A nanobody against a bacterial proteic killer suppression protein

A leucine on a helix, its hydrocarbon side chain next to the carboxylate of an aspartate, marked this site on a bacterial proteic killer suppression protein. The binder was a nanobody, a single antibody domain with the binding loops CDR1, CDR2 and CDR3. All structures and outcomes were computed, with binding judged from models of the complex and never measured.

Target sequence: MIKSFADKQTQELYSKGKSKKFPADVAPRAARKLEYVDLAVQLEDLKVPPGNRLHPLSGNRQGQHAISINDQWRICFRFEDGDAYEVEVCDYH

Starting nanobody: EVQLVESGGGQVETGGSLRLSCQASGSSFDGFRFAWFRQRPGKEREFVATIIVALDIITYGSSVKGRFTISRDNAKSTVYLQMNSLKPEDTAVYYCYAHRRLKESWGQGTQVTVSS

Predicted complex (target, then binder):
């Protein structure tokens, strides 16, 4: 379950299912991927579908993981004991 | 919101089988993760099995793996727990659980009693 969001924009997108703060082609896909993060009970659940490309992050985001929305956007999060924290829709660039 | 109604509990002998049902109403069935939890006498509520409906991802608790099977019927908005090879330690109140969009819902529970 998502227990916290890293920013208001991500929280608004998930709560309302839409947001003008994200590109129109990104927002629906991001909302669907956020649903997967909320539904997961273990990190391995997010390996499906394979297009998620679940991977750990490093550097300033060490201890976090990401799943892809597309080539330019991802969802970053911390996953602990079946819950997701600091969930954020991020631009790679 | 979703409302959950369990059924199928009762008494059964050791080695027997039961099938629990959980009827969900109020929202789209496909958007949910469903789970079964149980509470044995004097114990905390414990995880039994879960299904992420849209992804068909199933996970079992270690004490029931190989004996219990979670399944669903989308047309009936129903989740099932098939319990085989039942043991006295499986005696508990079994709860249906649903999660979607940051919200949790619980059923009222159904009693399962496994006799020697």
């Amino acid at each position: 379950m998502i227990k916290s969001f890293a920013d208001k924009q991500t929280q608004e997108l998930y709560s309302k299912g839409k947001s003008k703060k994200f590109p129109a082609d990104v927002a629906p896909r991001a909302a669907r991927k956020l649903e997967y993060v909320d539904l997961a009970v273990q990190l391995e659940d997010l390996k499906v579908p394979p297009g998620n490309r679940l991977h750990p992050l490093s550097g300033n985001r060490q201890g976090q993981h990401a799943i892809s929305i597309n080539d330019q956007w991802r969802i970053c999060f911390r996953f602990e004991d079946g819950d997701a924290y600091e969930v954020e829709v991020c631009d790679y660039h | 919101e979703v409302q959950l109604v369990e059924s199928g509990g009762g008494q059964v002998e050791t080695g027997g089988s039961l099938r629990l049902s959980c009827q969900a109403s109020g929202s789209s069935f496909d958007g949910f993760r469903f789970a079964w939890f149980r509470q044995r006498p004097g114990k905390e509520r414990e995880f039994v099995a879960t299904i992420i409906v849209a992804l068909d991802i199933i996970t079992y608790g270690s004490s029931v793996k190989g004996r219990f099977t979670i399944s669903r019927d989308n047309a009936k908005s129903t989740v099932y727990l098939q319990m085989n090879s039942l043991k006295p330690e499986d005696t508990a109140v079994y709860y249906c659980y649903a999660h979607r969009r940051l919200k949790e819902s619980w059923g009222q529970g159904t009693q399962v009693t496994v006799s020697s």

Numbering runs sequentially along each chain and follows no antibody scheme. In the starting model, the target's leucine, L39, was surrounded by the binder's R33, I52 and H99, while its neighbour D38 accepted hydrogen bonds from CDR3. Each mutant was made from the working design, the best so far, and compared with it. All mutations were in the binder.

1. With T59F in CDR2, the modelled interface deteriorated. The threonine had only grazed target residues V41, Q42 and D45, and the mutant could not be placed reliably on the target. This edge of the site may have suited a small polar side chain better than an aromatic ring.

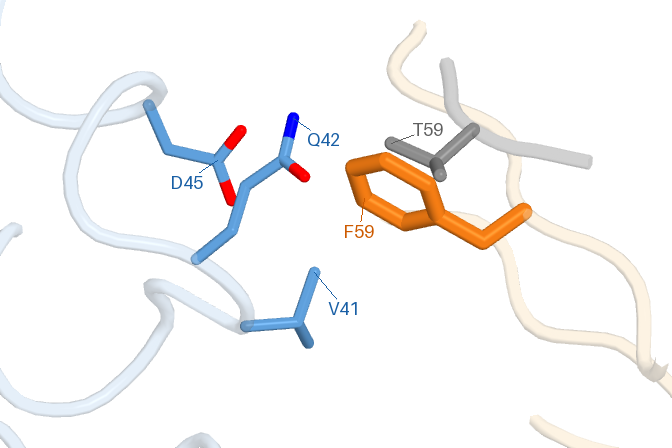
T59F beside target V41, Q42 and D45, with the old side chain gray, the new one orange and target residues blue. These views use one predicted model apiece and draw its polar contacts as dashes; a bond that most other predictions lack is treated as absent in the text.

2. R33W, in CDR1, caused a large deterioration of the modelled interface. The arginine had lain against target L39 and V41 and hydrogen-bonded to the L39 backbone. With tryptophan no dependable pose emerged, suggesting that this spot relied on arginine's particular shape and polar tip.

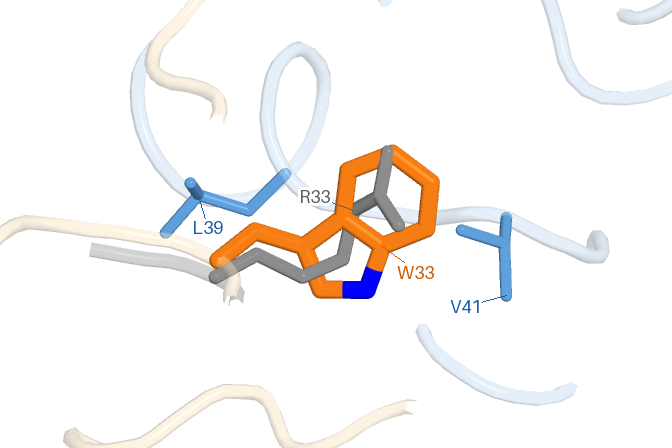
R33W laid onto the earlier pose, with target L39 and V41.

3. I52K in CDR2 was combined with H99R in CDR3, and the modelled interface deteriorated sharply. Both original residues had rested on target L39, and H99 had also touched target M1 and hydrogen-bonded to the side chain and backbone of target D38. The mutant's placement was uncertain. Long, charged side chains may have fitted poorly around the leucine, though their separate effects were unknown.

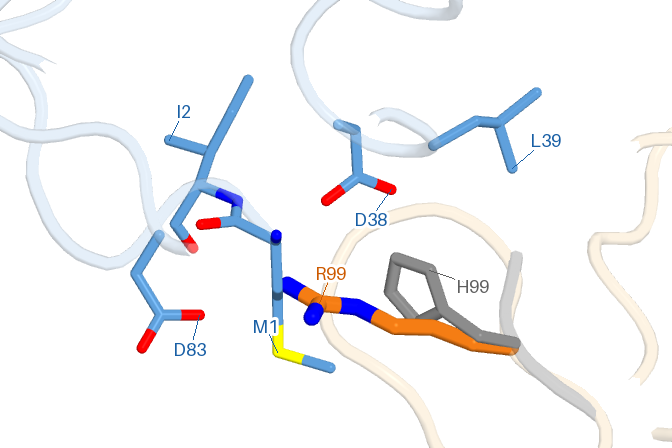
H99R laid onto the earlier pose, with target M1, I2, D38, L39 and D83.

4. With R101H in CDR3, the modelled interface improved. Like the arginine, the histidine hydrogen-bonded to the backbone of target Y14 and, through its own backbone, to target D38. It also packed against Y14 and made a further hydrogen bond to it. A compact polar ring apparently suited the tyrosine well enough to offset the loss of a salt bridge between binder R100 and target E35. This mutant became the working design.

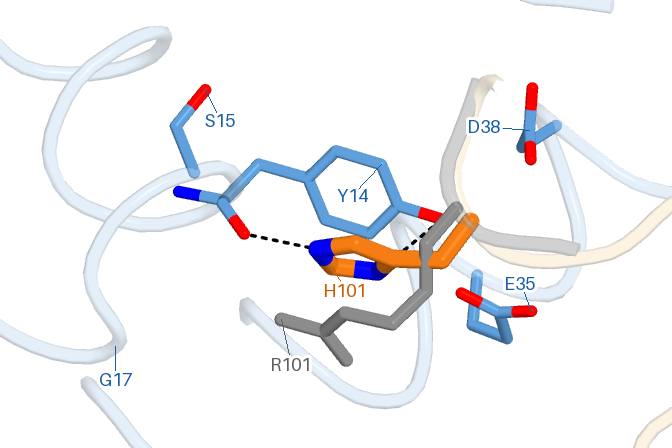
R101H among target Y14, S15, G17, E35 and D38.

5. The CDR2 pair L55F and I57R made the modelled interface deteriorate greatly. F55 kept the leucine's contact with target Y36 and reached target L39, while R57 still packed on target D45 and added a salt bridge to it. These apparent gains did not explain the outcome, a reminder that more contacts need not mean stronger predicted binding.

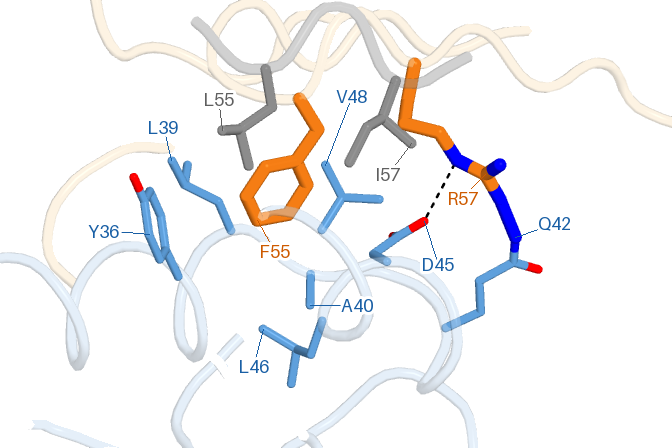
L55F and I57R with target Y36, L39, D45 and their neighbours.

6. I52T together with L102V in CDR3 brought a steep deterioration of the modelled interface. In the working design, I52 lay against target L39 and D45, and L102 covered target Y14 while its backbone bonded to target D38. The mutant had no trustworthy pose. Both replacements were smaller, so either might have left a gap.

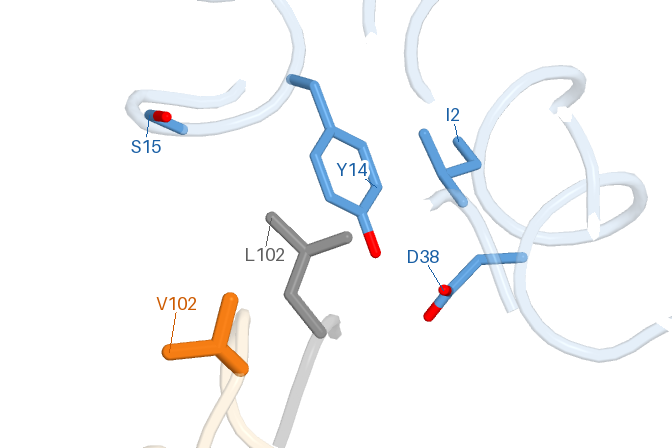
L102V near target I2, Y14, S15 and D38.

7. When T59N was paired with L102K, the modelled interface deteriorated severely. T59, by now hydrogen-bonded to target Q42, gave way to a polar group of different geometry, and the leucine against target Y14 became a charged lysine. The position of the binder was left in doubt, and the loss could not be assigned to either mutation.

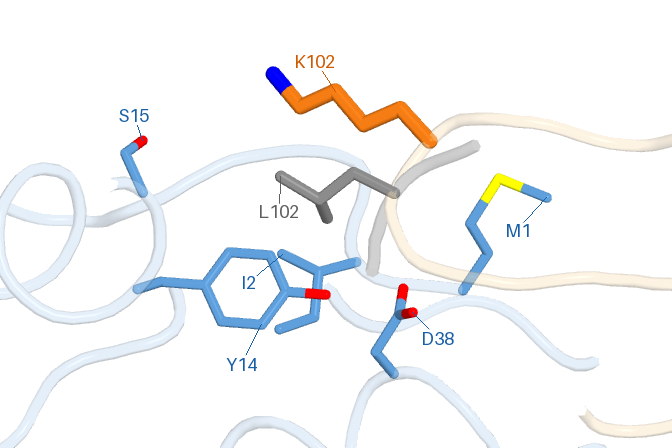
L102K near target M1, I2, Y14, S15 and D38.

8. I52E alone produced a large deterioration of the modelled interface. No convincing complex was obtained once the isoleucine against target L39 and D45 was gone. A carboxylate there would probably have had to shed water beside a hydrophobic leucine while facing another negative charge.

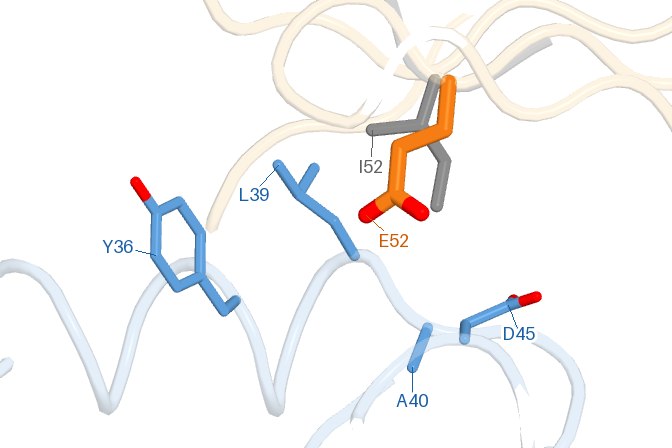
I52E laid onto the earlier pose, with target Y36, L39, A40 and D45.

9. With I52Y, the modelled interface deteriorated markedly. Tyrosine offered ample nonpolar surface and no charge, yet the binder again lacked a reliable pose. Together with I52E, this suggested that the space beside target L39 and D45 selected for shape as well as hydrophobicity.

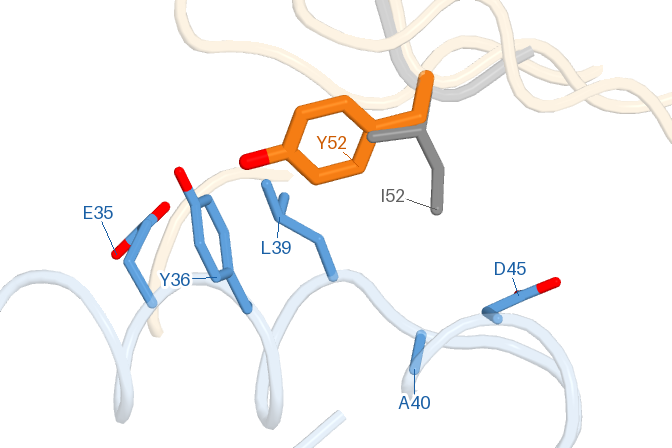
I52Y laid onto the earlier pose, with target E35, Y36, L39, A40 and D45.

10. Combining R33S with H101I led to a major deterioration of the modelled interface, and no secure placement was found. Serine was probably too short to reproduce the arginine's contacts with target L39 and V41, and an isoleucine side chain could not hydrogen-bond to target Y14. Either loss might have been enough.

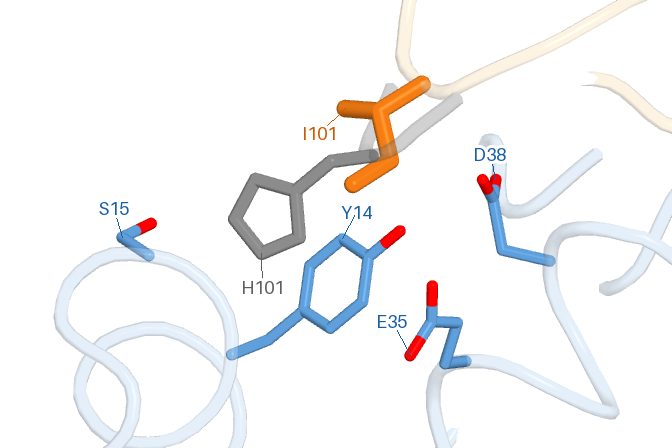
H101I with target Y14, S15, E35 and D38.

11. L102F and E104L were introduced together in CDR3, and the modelled interface deteriorated heavily. The original residues had packed on target Y14 and M1, respectively. Although both replacements were hydrophobic, like those partners, the pose became unreliable. The earlier contacts did not reveal why.

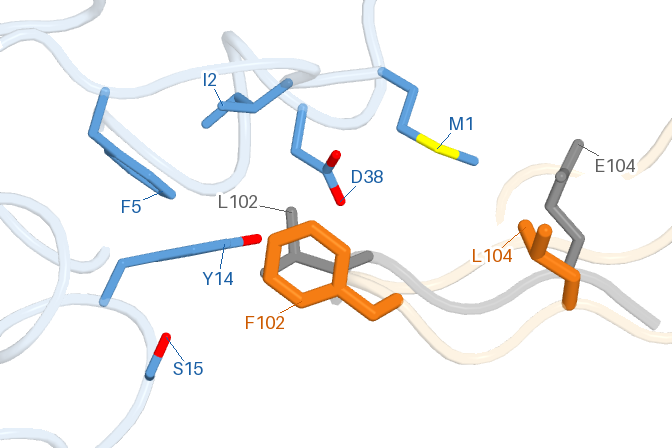
L102F and E104L laid onto the earlier pose, with target M1, I2, Y14 and nearby residues.

12. With I52N and T59L, the modelled interface deteriorated greatly. The nanobody settled in a different pose. Position 52 left target L39 and D45 to hydrogen-bond with target E35, and position 59 exchanged its bond to target Q42 for packing on target Y36. Reversing the polarity of both positions had perhaps undermined the original arrangement.

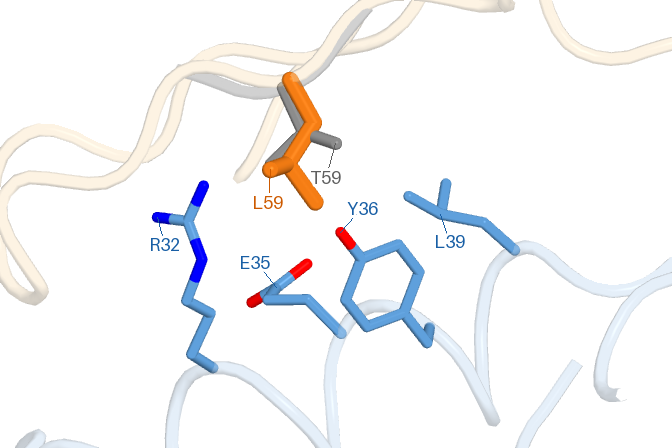
T59L, with the old binder laid onto the new pose, near target R32, E35, Y36 and L39.

13. F32H in CDR1, accompanied by H101P, caused a sharp deterioration of the modelled interface. The mutant could not be positioned with confidence. F32 had only brushed target L39, whereas H101 had engaged target Y14 and D38. Proline lacks both the polar ring and a backbone NH, making it the likelier, though unproven, cause.

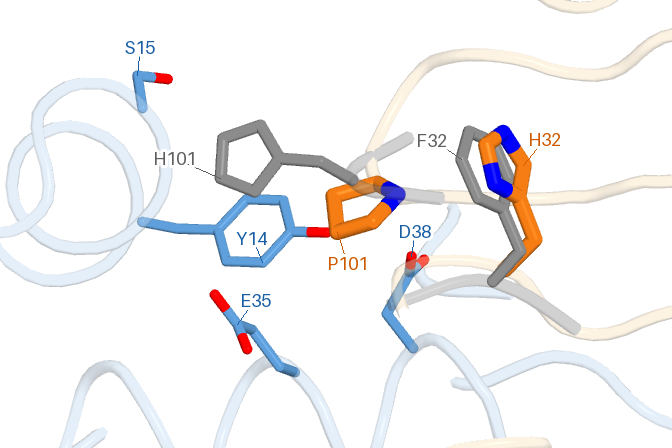
H101P and F32H, with target Y14, S15, E35 and D38.

14. The combination of I52L and T59I made the modelled interface deteriorate severely. No credible pose remained. Leucine preserved the size of the residue against target L39 but moved its branch point, while isoleucine removed the hydroxyl available to target Q42. The pairing left open whether I52L alone was tolerable.

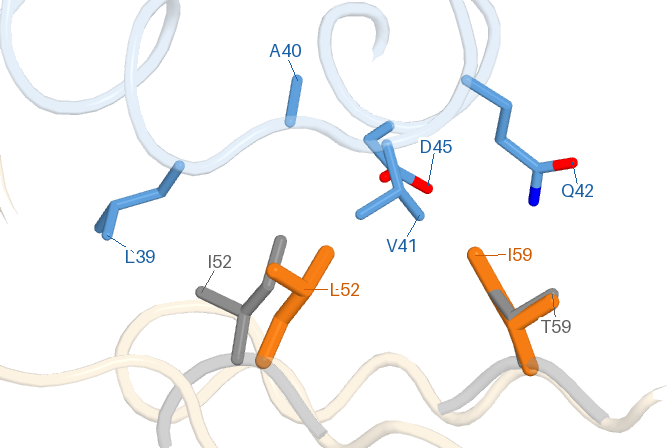
I52L and T59I laid onto the earlier pose, with target L39, A40, V41, Q42 and D45.

15. With F32M and R33K, the modelled interface underwent a large deterioration. Lysine reproduced the arginine's packing on target L39 and V41 and its bond to the L39 backbone, and methionine lost only a glancing contact with L39. So little change did not account for the result. Arginine's flat guanidinium group, or support of the loop by F32, may have mattered.

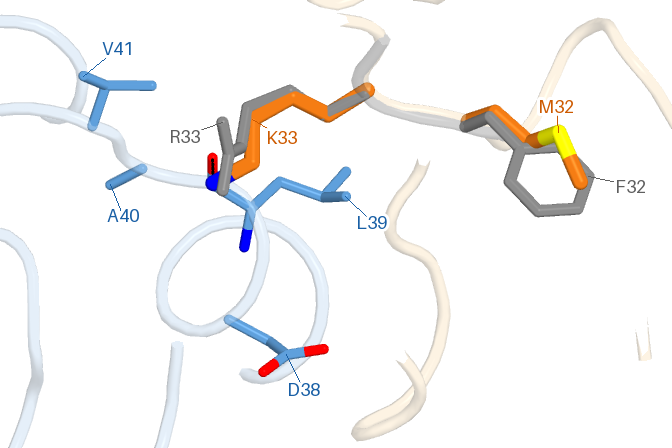
R33K and F32M near target D38, L39, A40 and V41.

16. With S28L and G31D in CDR1, the modelled interface improved. Position 28 had no persistent contact with the target before or after. G31 had skimmed target E35 and L39, and D31 skimmed only L39. The contacts offered no explanation, although an effect on loop conformation was possible. Both mutations entered the working design.

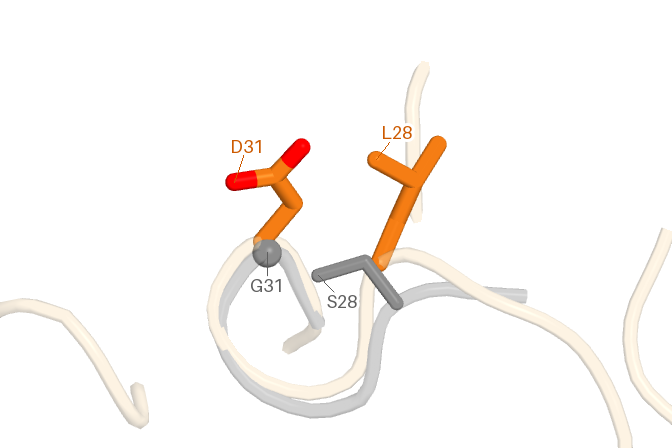
G31D and S28L, with no target residue close enough to be drawn.

17. When I57V was paired with L102R, the modelled interface improved. Valine maintained the packing on target D45 and V48, and binder L55 gained contact with V48. R102 kept the leucine's contacts with target I2, Y14 and D38, reached target M1 and hydrogen-bonded to the I2 backbone. Meanwhile, binder H99 and H101 lost their bonds to the backbones of target D38 and Y14, respectively. Arginine's nonpolar stem and polar tip plausibly suited the target's N-terminus, but neither mutation was tested alone. Both were carried forward.

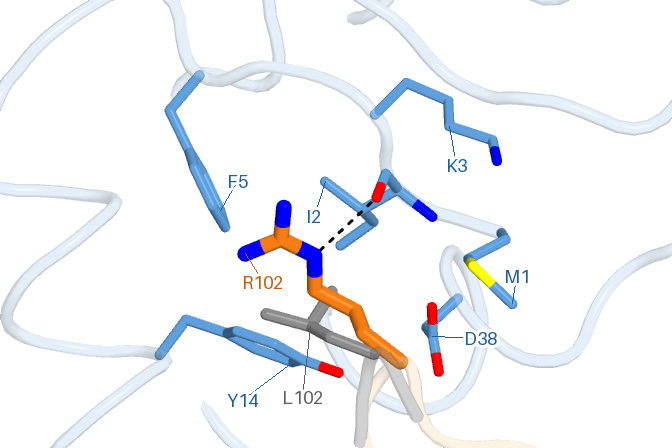
L102R with target M1, I2, K3, F5, Y14 and D38.

18. R33M with R102I brought a large deterioration of the modelled interface, leaving no dependable pose. Both replacements could still offer nonpolar packing, but neither side chain could donate a hydrogen bond. Losing the arginines' links to the backbones of target L39 and I2 was a plausible cause. The working design stayed unchanged.

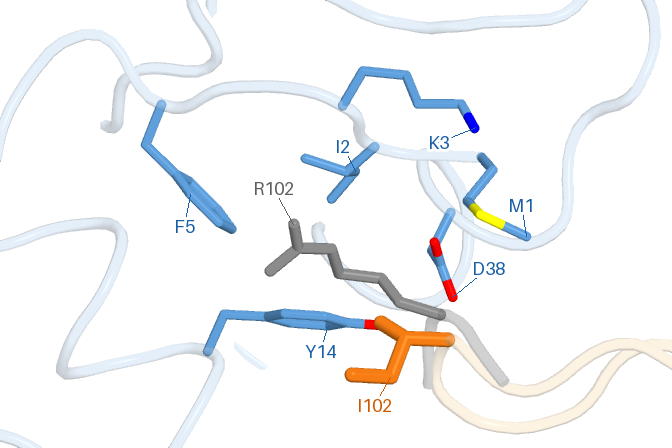
R102I with target M1, I2, K3, F5, Y14 and D38.

The best design overall was mutant 17, carrying S28L, G31D, I57V, R101H and L102R. Its modelled interface was greatly improved over the start and was predicted with confidence.

Final nanobody: EVQLVESGGGQVETGGSLRLSCQASGSLFDDFRFAWFRQRPGKEREFVATIIVALDVITYGSSVKGRFTISRDNAKSTVYLQMNSLKPEDTAVYYCYAHRHRKESWGQGTQVTVSS

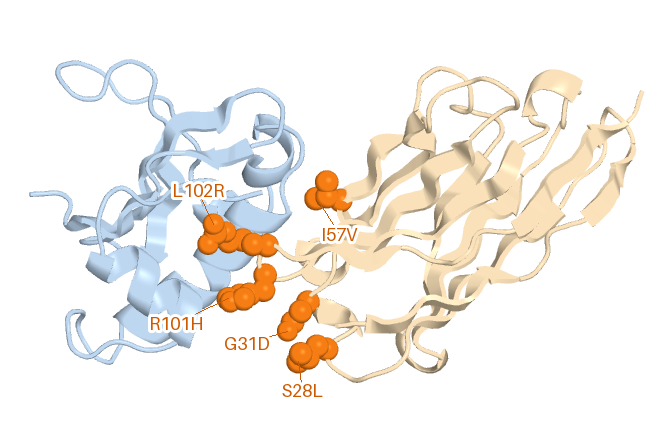
The whole final complex, with the target pale blue, the binder pale orange and side chains that differ from the start as orange spheres.

The predictions favored a binder that enclosed target L39 with arginine at 33, isoleucine at 52 and histidine at 99, and that offered target D38 hydrogen bonds from H99 and the backbone at 101 and 102. They favored histidine at 101, which in the final model packed against and bonded to both Y14 and E35 of the target. Arginine at 102, as part of a paired change, suited the target's M1 and I2, with binder E104 also resting on M1. In CDR2, the preferred residues were modest aliphatic ones, L55 and V57, against target Y36, D45 and V48, and a small hydroxyl-bearing T59 facing target Q42.

The models argued most directly against an acid or an aromatic ring at 52, tryptophan at 33 and phenylalanine at 59. Every mutant that replaced R33 or I52 fared far worse, although most carried a second mutation. Enlarging 55 and 57 together was also disfavored despite a new salt bridge, suggesting that close fit mattered more here than added bulk or charge pairing.